The target is excreted virulence factor EspC (type VII ESX diderm) from Nocardioidaceae, possibly a single domain of it.

Target sequence: MTVIDIKMSAIYRAAHEELPARAADFAAHATSDSGAINPIAAQLALAGNHPIAGDLSDISVELFLHLRSMVRTFNDSATALDLIADDFVAVDAEAQAWFDQHTQYVGDPELATEPTGPEV

Starting minibinder: MRALKRYIARRLGFDDPAYRRRFLRKLRRARRILRGLARRSPTPEVRAYLETVSANLRAVDAL

A model of the two together, with the target as the first chain:
């Protein structure tokens, strides 16, 4: 295993696999957040815990915005790493030879779908 | 990978220690409430949201 094989594999795996997978995990958390908060708030309100229900609803809104920002950030990081790696492949013969043997990285990374949540 | 983590933290506002502390405090409060609710009235929604909050606490600690 060569140094170029180790470095190029690490960068392209991060861009095409690891960072999009993390973005997808945060998107799933955002969906869970928006789907869970109303039943939980209703459960607390029925038990007479209206201030706690309000507190959790407020935290849920902030958490959703944060999770959406995480999805965007990890997707953008994947795109940036892919572009950096592609630029290196374009100017380095050893990197080009490596890339020619790893066609799974041809094209843009498959990014996570950004979550859509309730308007606040 | 240090440069990437720094970029991610900056994009999320966690390079500001006061913001990071406030956000973590809110998540820990939510986790405390949800743990109590999970003991008294466990439902799939409570478990899922508790896991979401817990996963985000771990993610911020990793930055």
């Amino acid at each position: 295993m060569t140094v170029i094989d180790i470095k190029m594999s690490a960068i392209y795996r991060a861009a095409h696999e690891e960072l999009p997978a993390r973005a997808a995990d945060f998107a799933a958390h955002a969906t869970s957040d928006s789907g869970a908060i109303n039943p939980i708030a209703a459960q607390l309100a029925l038990a007479g815990n209206h201030p706690i229900a309000g507190d959790l609803s407020d935290i849920s809104v902030e958490l959703f915005l944060h999770l959406r920002s995480m999805v965007r950030t990890f997707n953008d990081s994947a795109t940036a790493l892919d572009l950096i790696a592609d630029d290196f492949v374009a100017v380095d013969a050893e990197a080009q030879a490596w890339f020619d043997q790893h066609t799974q990285y041809v094209g843009d990374p498959e990014l996570a779908t950004e979550p859509t949540g309730p308007e606040v | 990978m240090r440069a990437l983590k720094r970029y991610i933290a900056r994009r999320l506002g966690f390079d500001d220690p006061a913001y990071r502390r406030r956000f973590l405090r809110k998540l820990r409060r939510a986790r405390r409430i949800l743990r109590g609710l999970a003991r008294r009235s466990p439902t799939p929604e409570v478990r899922a949201y508790l896991e979401t909050v817990s996963a985000n606490l771990r993610a911020v600690d990793a930055l």

All structures and changes in binding described here are computed predictions, not measurements.

## Variant 1

E45→Y/N56→V is a far better predicted binder than the starting design and becomes the template, the design that subsequent mutations build on. Both sites lie in binder helix 3. Y45 keeps the glutamate's contacts with target P39 and I40 and adds A36, while V56 extends from target L63 to L67. Binder T52 loses its hydrogen bond to target S32. Less polar side chains plausibly suit these nonpolar patches, though neither mutation is tested alone.

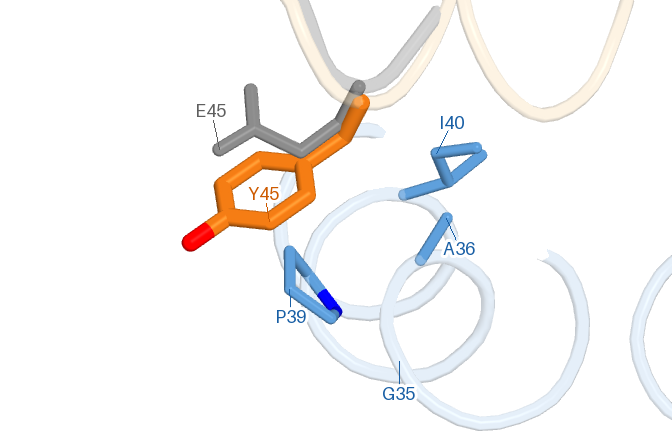
Binder E45→Y beside target G35, A36, P39 and I40, with the old side chain gray, the new one orange and target residues blue. The close-ups each come from a single predicted structure, whose polar contacts are dashed; the discussion ignores those that don't recur across predictions.

## Variant 2

L37→F/E51→D is predicted to be harmful, so the template stays. In binder helix 2, L37 rests against target L44, and phenylalanine also reaches I40 and Q43. Binder position 51 only grazes target H29 with either acid. The ring may be too bulky for its site, despite touching more of the target.

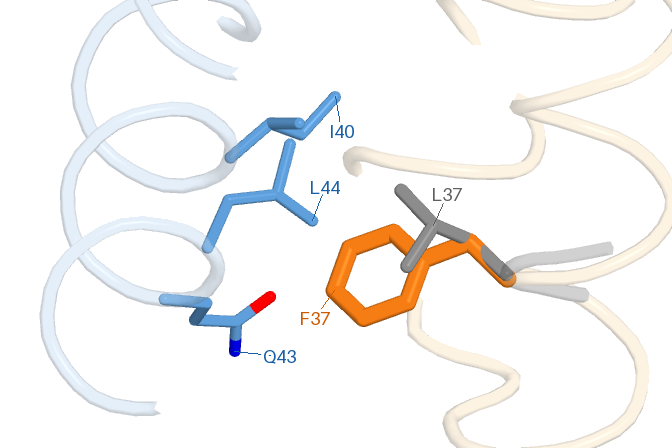
Binder L37→F with target I40, Q43 and L44.

## Variant 3

F23→W/V46→I is predicted to be harmless but brings no gain and is not kept. W23, in binder helix 2, retains target E62 and H66 and picks up L63, which binder L27 gives up. Binder position 46 meets target I40 either way. The larger ring seems merely to take over a neighbour's contact.

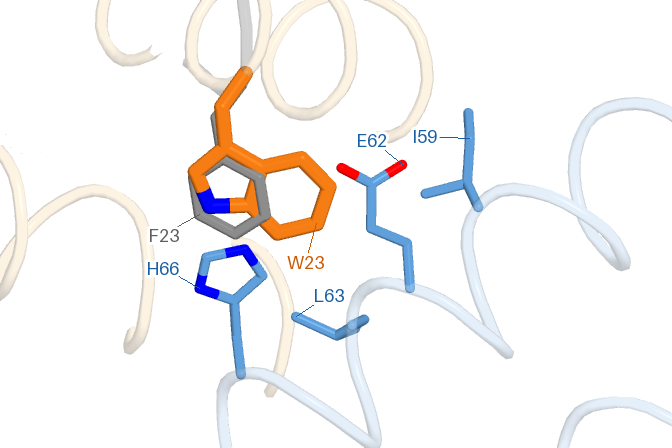
Binder F23→W with target I59, E62, L63 and H66.

## Variant 4

L12→F is expected to be a weaker binder than the template and is dropped. The leucine in binder helix 1 lies against target S69 and M70. Phenylalanine keeps M70 but trades S69 for H66, and binder L27 loses target L63. This site probably accommodates a leucine better than a broad, flat ring.

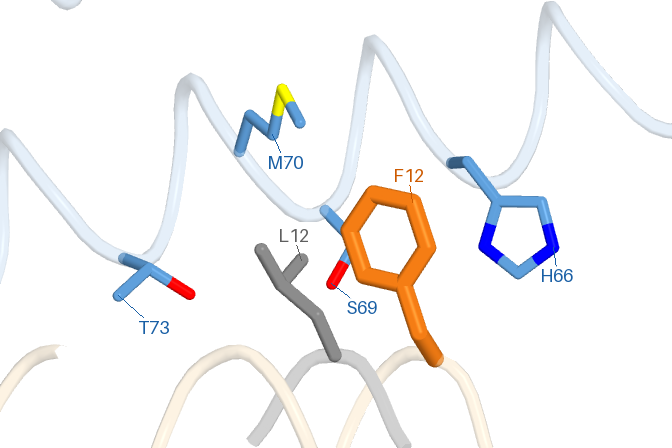
Binder L12→F near target H66, S69, M70 and T73.

## Variant 5

R11→P/V56→I is a much poorer predicted binder and is discarded. Binder R11 leans on target T73 and forms a salt bridge with D76. Proline does neither, and binder L4 also parts from target L19. Binder I56 adds target F26 to the valine's contacts. The lost charge pair and proline's tendency to disrupt a helix are likely causes, although I56 may contribute.

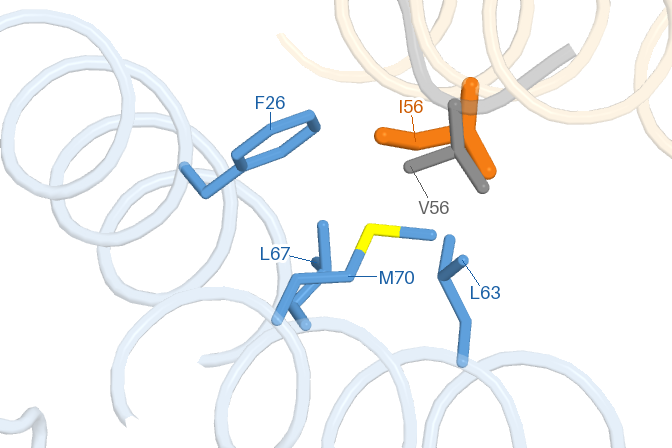
Binder V56→I among target F26, L63, L67 and M70.

## Variant 6

Y45→W leaves predicted binding about the same, and the template keeps its tyrosine. Both rings cover target A36, P39 and I40, so the extra surface of tryptophan appears to have little more to bury.

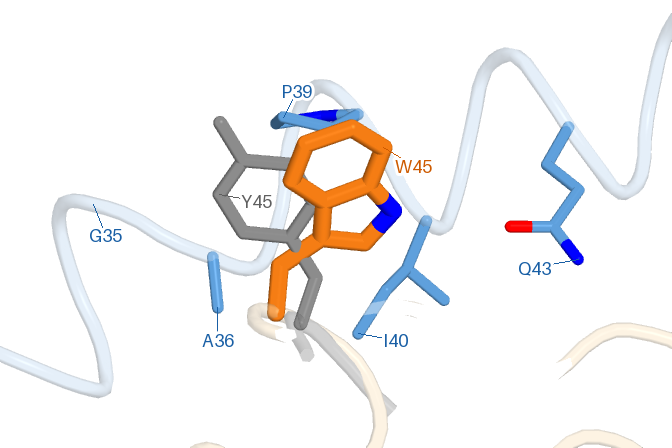
Binder Y45→W with target G35, A36, P39, I40 and Q43.

## Variant 7

Y49→M is predicted to be helpful and enters the template. The tyrosine in binder helix 3 contacts target D33, I37, I40, S60 and L63, and hydrogen bonds to the S60 backbone. Methionine keeps D33, I37 and I40, adds A36 and gives up the rest. A flexible nonpolar chain may settle against this part of the target more easily than a rigid ring, outweighing the lost hydrogen bond.

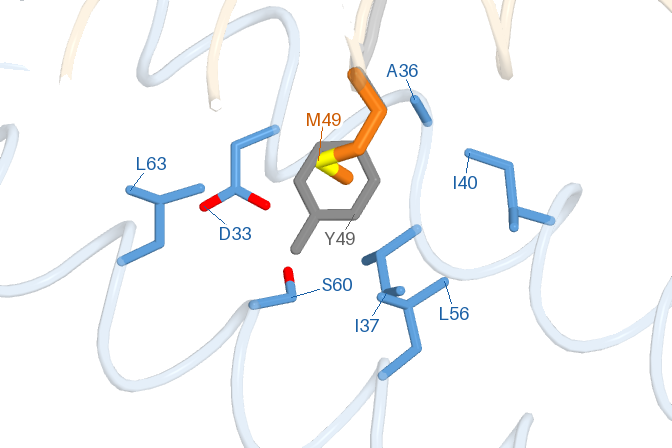
Binder Y49→M amid target D33, A36, I37, I40, L56, S60 and L63.

## Variant 8

L34→W gives a poorer predicted binder than the new template and is set aside. In binder helix 2, L34 touches target I40, and tryptophan reaches L56 as well. Nearby contacts rearrange: some form, but binder K26, R29 and M49 lose packing against target I59, D55 and I37, respectively. The large ring may be displacing its neighbours.

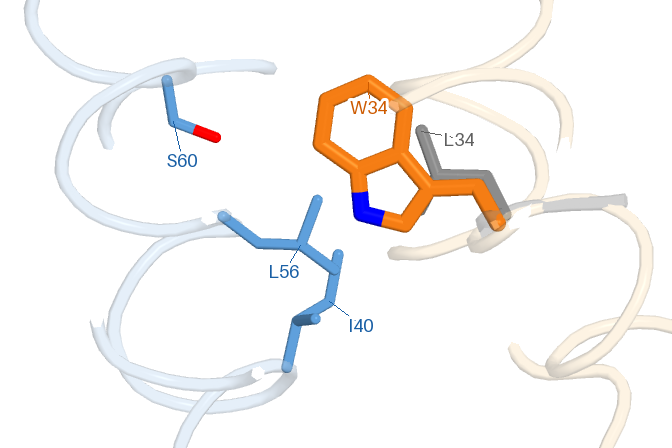
Binder L34→W with target I40, L56 and S60.

## Variant 9

L34→A/Y45→E is predicted to be about neutral and is not adopted. Binder A34 loses the leucine's hold on target I40, while E45 spans target A36, P39 and I40 as the tyrosine does. Unless the two effects cancel, binder position 34 tolerates shrinking better than enlargement to tryptophan.

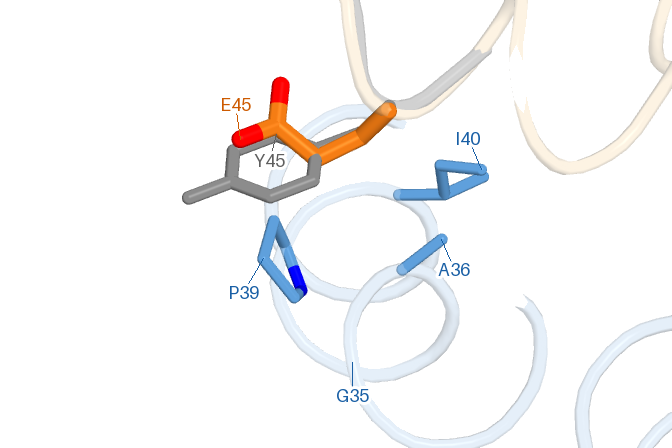
Binder Y45→E beside target G35, A36, P39 and I40.

## Variant 10

I33→Y is predicted to be very harmful, so isoleucine stays in binder helix 2. Either side chain contacts target I52, but with tyrosine, binder R29 loses both its packing and its salt bridge with target D55. The ring, one helical turn from R29, plausibly crowds that charge pair apart.

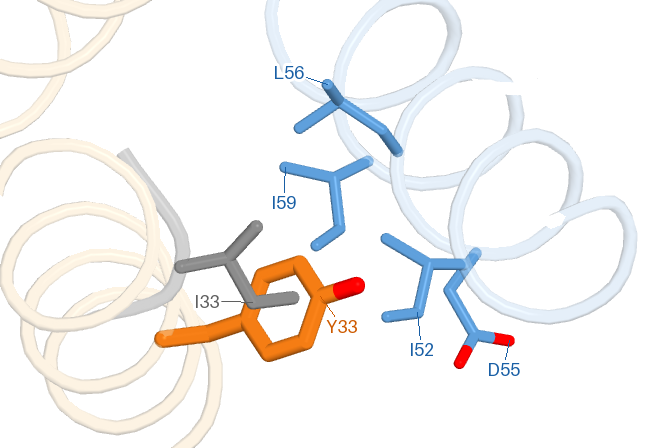
Binder I33→Y near target I52, D55, L56 and I59.

## Variant 11

F23→W/V46→I, now on the template containing M49, again makes little difference to predicted binding and is not kept. Binder W23 adds target L63 to E62 and H66, and binder I46 stays against target I40. No other contact is lost this time, which suggests that the extra bulk simply offers little.

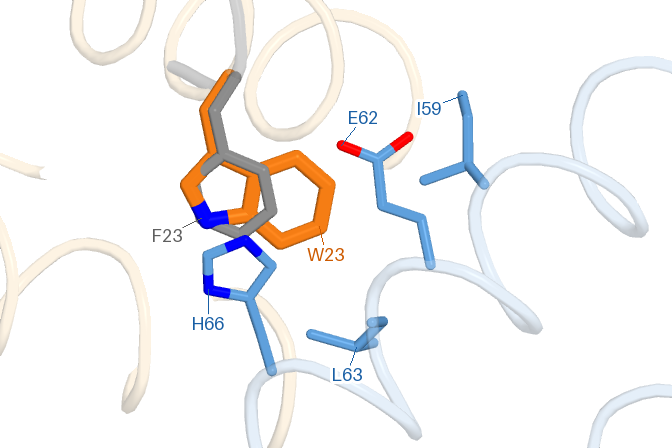
Binder F23→W alongside target I59, E62, L63 and H66.

## Variant 12

R11→W/E51→L is expected to bind more weakly, leaving the template unchanged. Binder W11 only brushes target T73 and cannot replace the arginine's salt bridge to D76. Binder L4 loses target L19, and position 51 remains at the fringe of target H29. As in variant 5, removing R11 is the likelier cause, though it is again paired with another mutation.

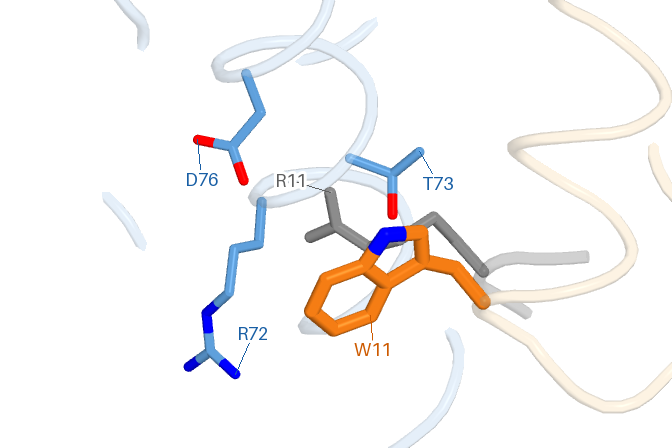
Binder R11→W with target R72, T73 and D76.

## Variant 13

L37→V/V53→W is a far poorer predicted binder and is rejected. The shorter binder V37 nearly loses target L44. In binder helix 3, V53 scarcely reaches target L63, whereas tryptophan presses against L56 and L63 and hydrogen bonds to D33. Meanwhile, binder R29 and I33 lose packing with target D55 and I52. A gap at one site and excess bulk at the other may together unseat helix 2.

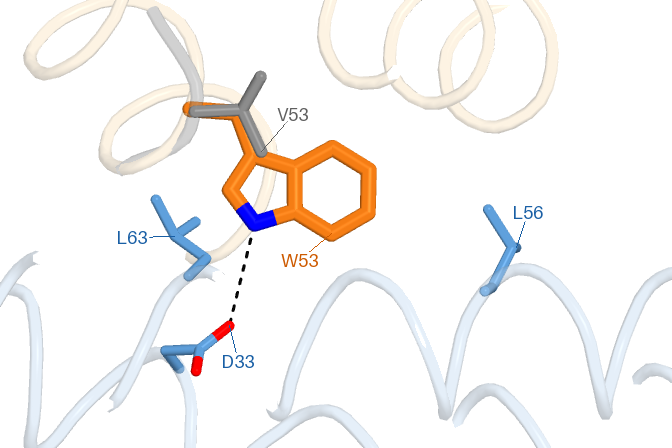
Binder V53→W with target D33, L56 and L63.

## Variant 14

V56→G is predicted to be harmless, with no advantage, so valine stays. Glycine loses target L67 and retains only a faint contact with L63. Elsewhere, binder R11 and Y19 gain hydrogen bonds to target T73 and E62, perhaps compensating. The valine's nonpolar contacts appear dispensable.

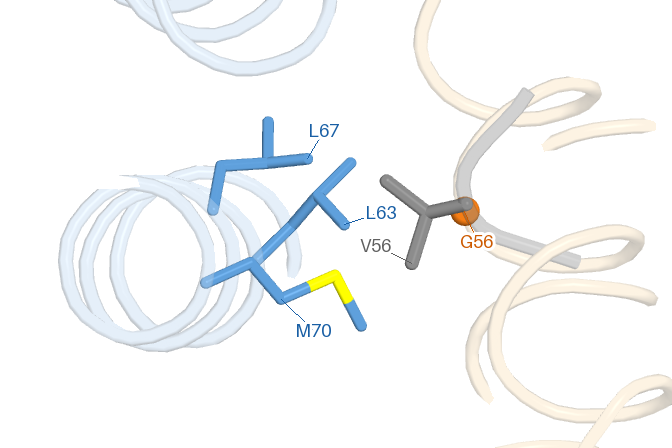
Binder V56→G near target L63, L67 and M70.

## Variant 15

Y45→E alone is expected to bind about as well as the template, which retains Y45. Glutamate contacts the same target A36, P39 and I40, presumably through its methylene groups. Since restoring the starting residue costs so little, the gain in variant 1 may owe more to replacing binder N56, although the template has changed since then.

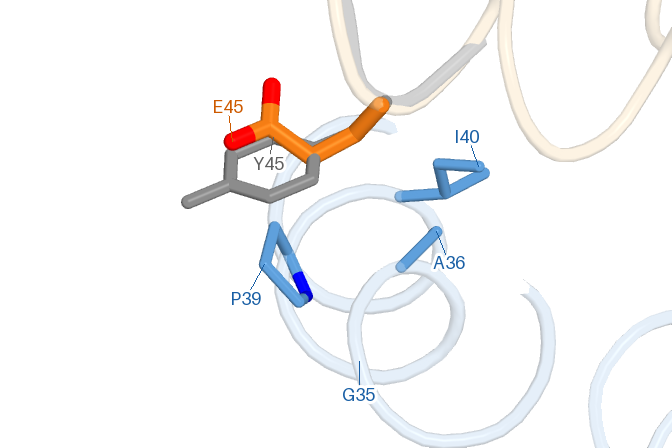
Binder Y45→E with target G35, A36, P39 and I40.

## Variant 16

Y45→D/M49→Y is predicted to be harmful and is not carried forward. Binder D45 still meets target A36, P39 and I40. Binder Y49 recovers target L63, S60 and the backbone hydrogen bond, while losing A36. The result agrees with the preference for methionine in variant 7, though the short, charged aspartate may add a cost of its own.

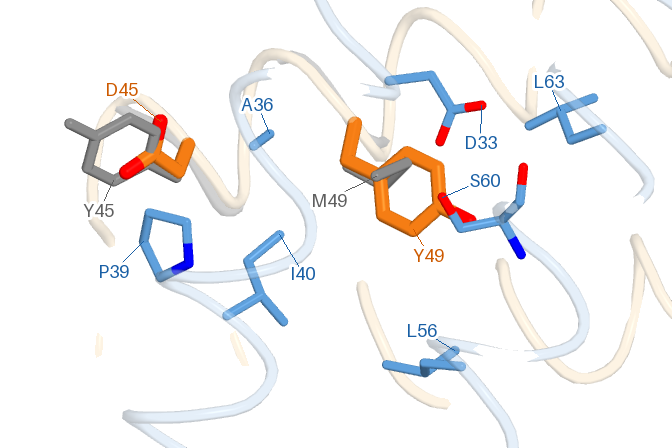
Binder Y45→D/M49→Y with target D33, A36, P39, I40, L56, S60 and L63.

## Variant 17

L37→F/A48→N is expected to be a much weaker binder and is dropped. Binder F37 again spreads from target L44 to I40 and Q43, while position 48 in binder helix 3 skims target S32 before and after. The phenylalanine shared with variant 2 is a reasonable suspect, but the contacts do not explain the size of the loss.

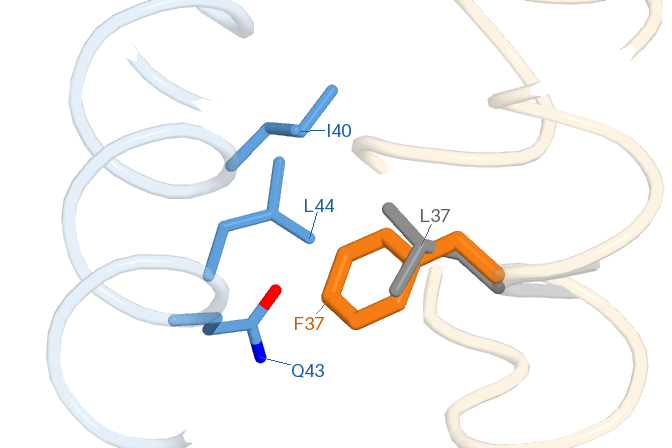
Binder L37→F beside target I40, Q43 and L44.

## Variant 18

L12→I/A55→Q yields a poorer predicted binder, and the template stands. Binder I12 keeps target S69 and M70 and adds a backbone hydrogen bond with H66. In binder helix 3, Q55 lies against target H29 as alanine does. These contacts show no clear cause; isoleucine's branching near the backbone may suit the helix less well.

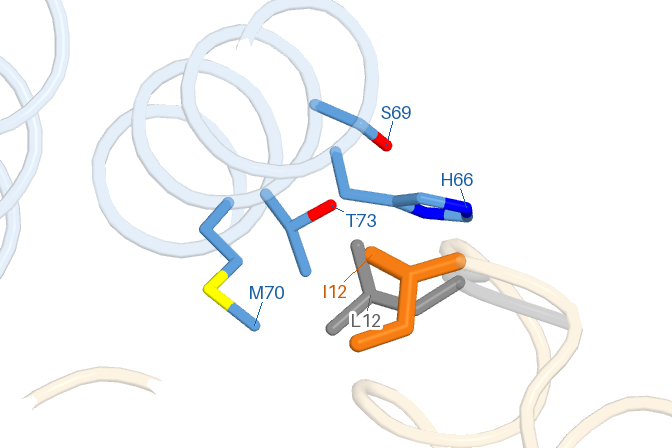
Binder L12→I near target H66, S69, M70 and T73.

## Variant 19

F14→Y/V56→T is expected to be a stronger binder and becomes the template. In the binder loop after helix 1, Y14 preserves the ring contact with target H66 and adds a hydrogen bond to it. Binder T56 keeps target L63 but loses L67. The new hydrogen bond is a plausible source of the gain, given that position 56 tolerates even glycine, but the two mutations are not separated.

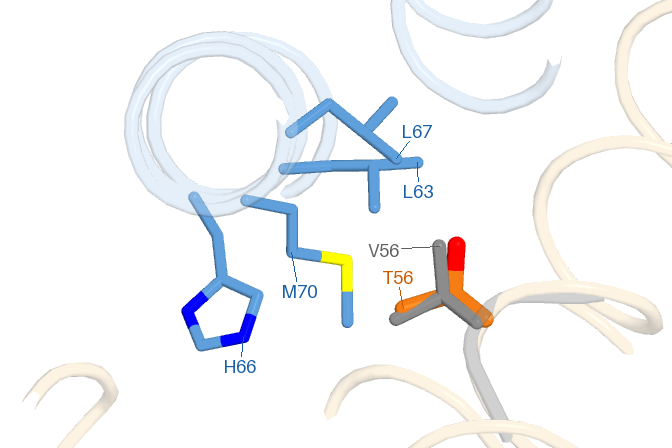
Binder V56→T with target L63, H66, L67 and M70.

## Final design

Variant 19 is the best design overall and a far better predicted binder than the start. It carries E45→Y/Y49→M/F14→Y/N56→T.

Final sequence: MRALKRYIARRLGYDDPAYRRRFLRKLRRARRILRGLARRSPTPYVRAMLETVSATLRAVDAL

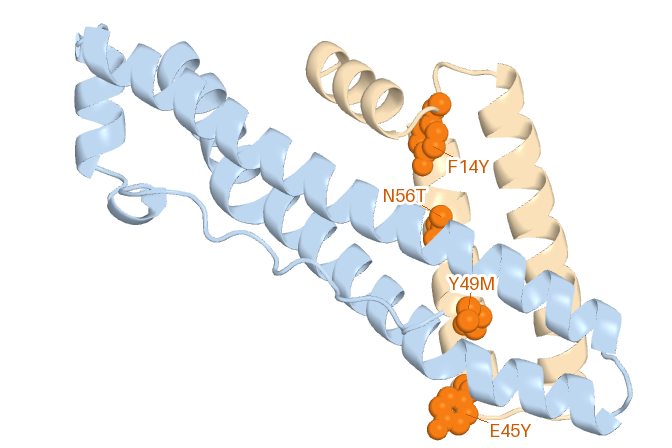
The final complex, with the target pale blue, the binder pale orange and side chains that differ from the start as orange spheres.

## What the target wants

The predictions favor medium-sized nonpolar side chains against the target's helices: binder L12 at target S69 and M70, binder I33 at target I52, binder L37 at target L44, and binder M49 at target A36, I37 and I40. Methionine at 49 is the only improvement isolated by a single mutation.

Around these contacts, they favor keeping the salt bridges from binder R11 to target D76 and from binder R29 to target D55. Binder K26 also pairs with target E62, but is never varied. The best design offers target H66 a hydrogen-bonding ring, binder Y14, and has a small residue at binder position 56, where valine, glycine and threonine all appear acceptable. Binder position 45 accepts tyrosine, tryptophan or glutamate, and enlarging positions 23 and 46 together adds nothing.

The predictions disfavor the aromatic replacements tried at binder positions 12, 33 and 34. On the less direct evidence of paired mutations, they also disfavor replacing R11 or L37, or putting tryptophan at 53. Against this target, a side chain that touches more residues often fares worse than one that fits and leaves its neighbours in place.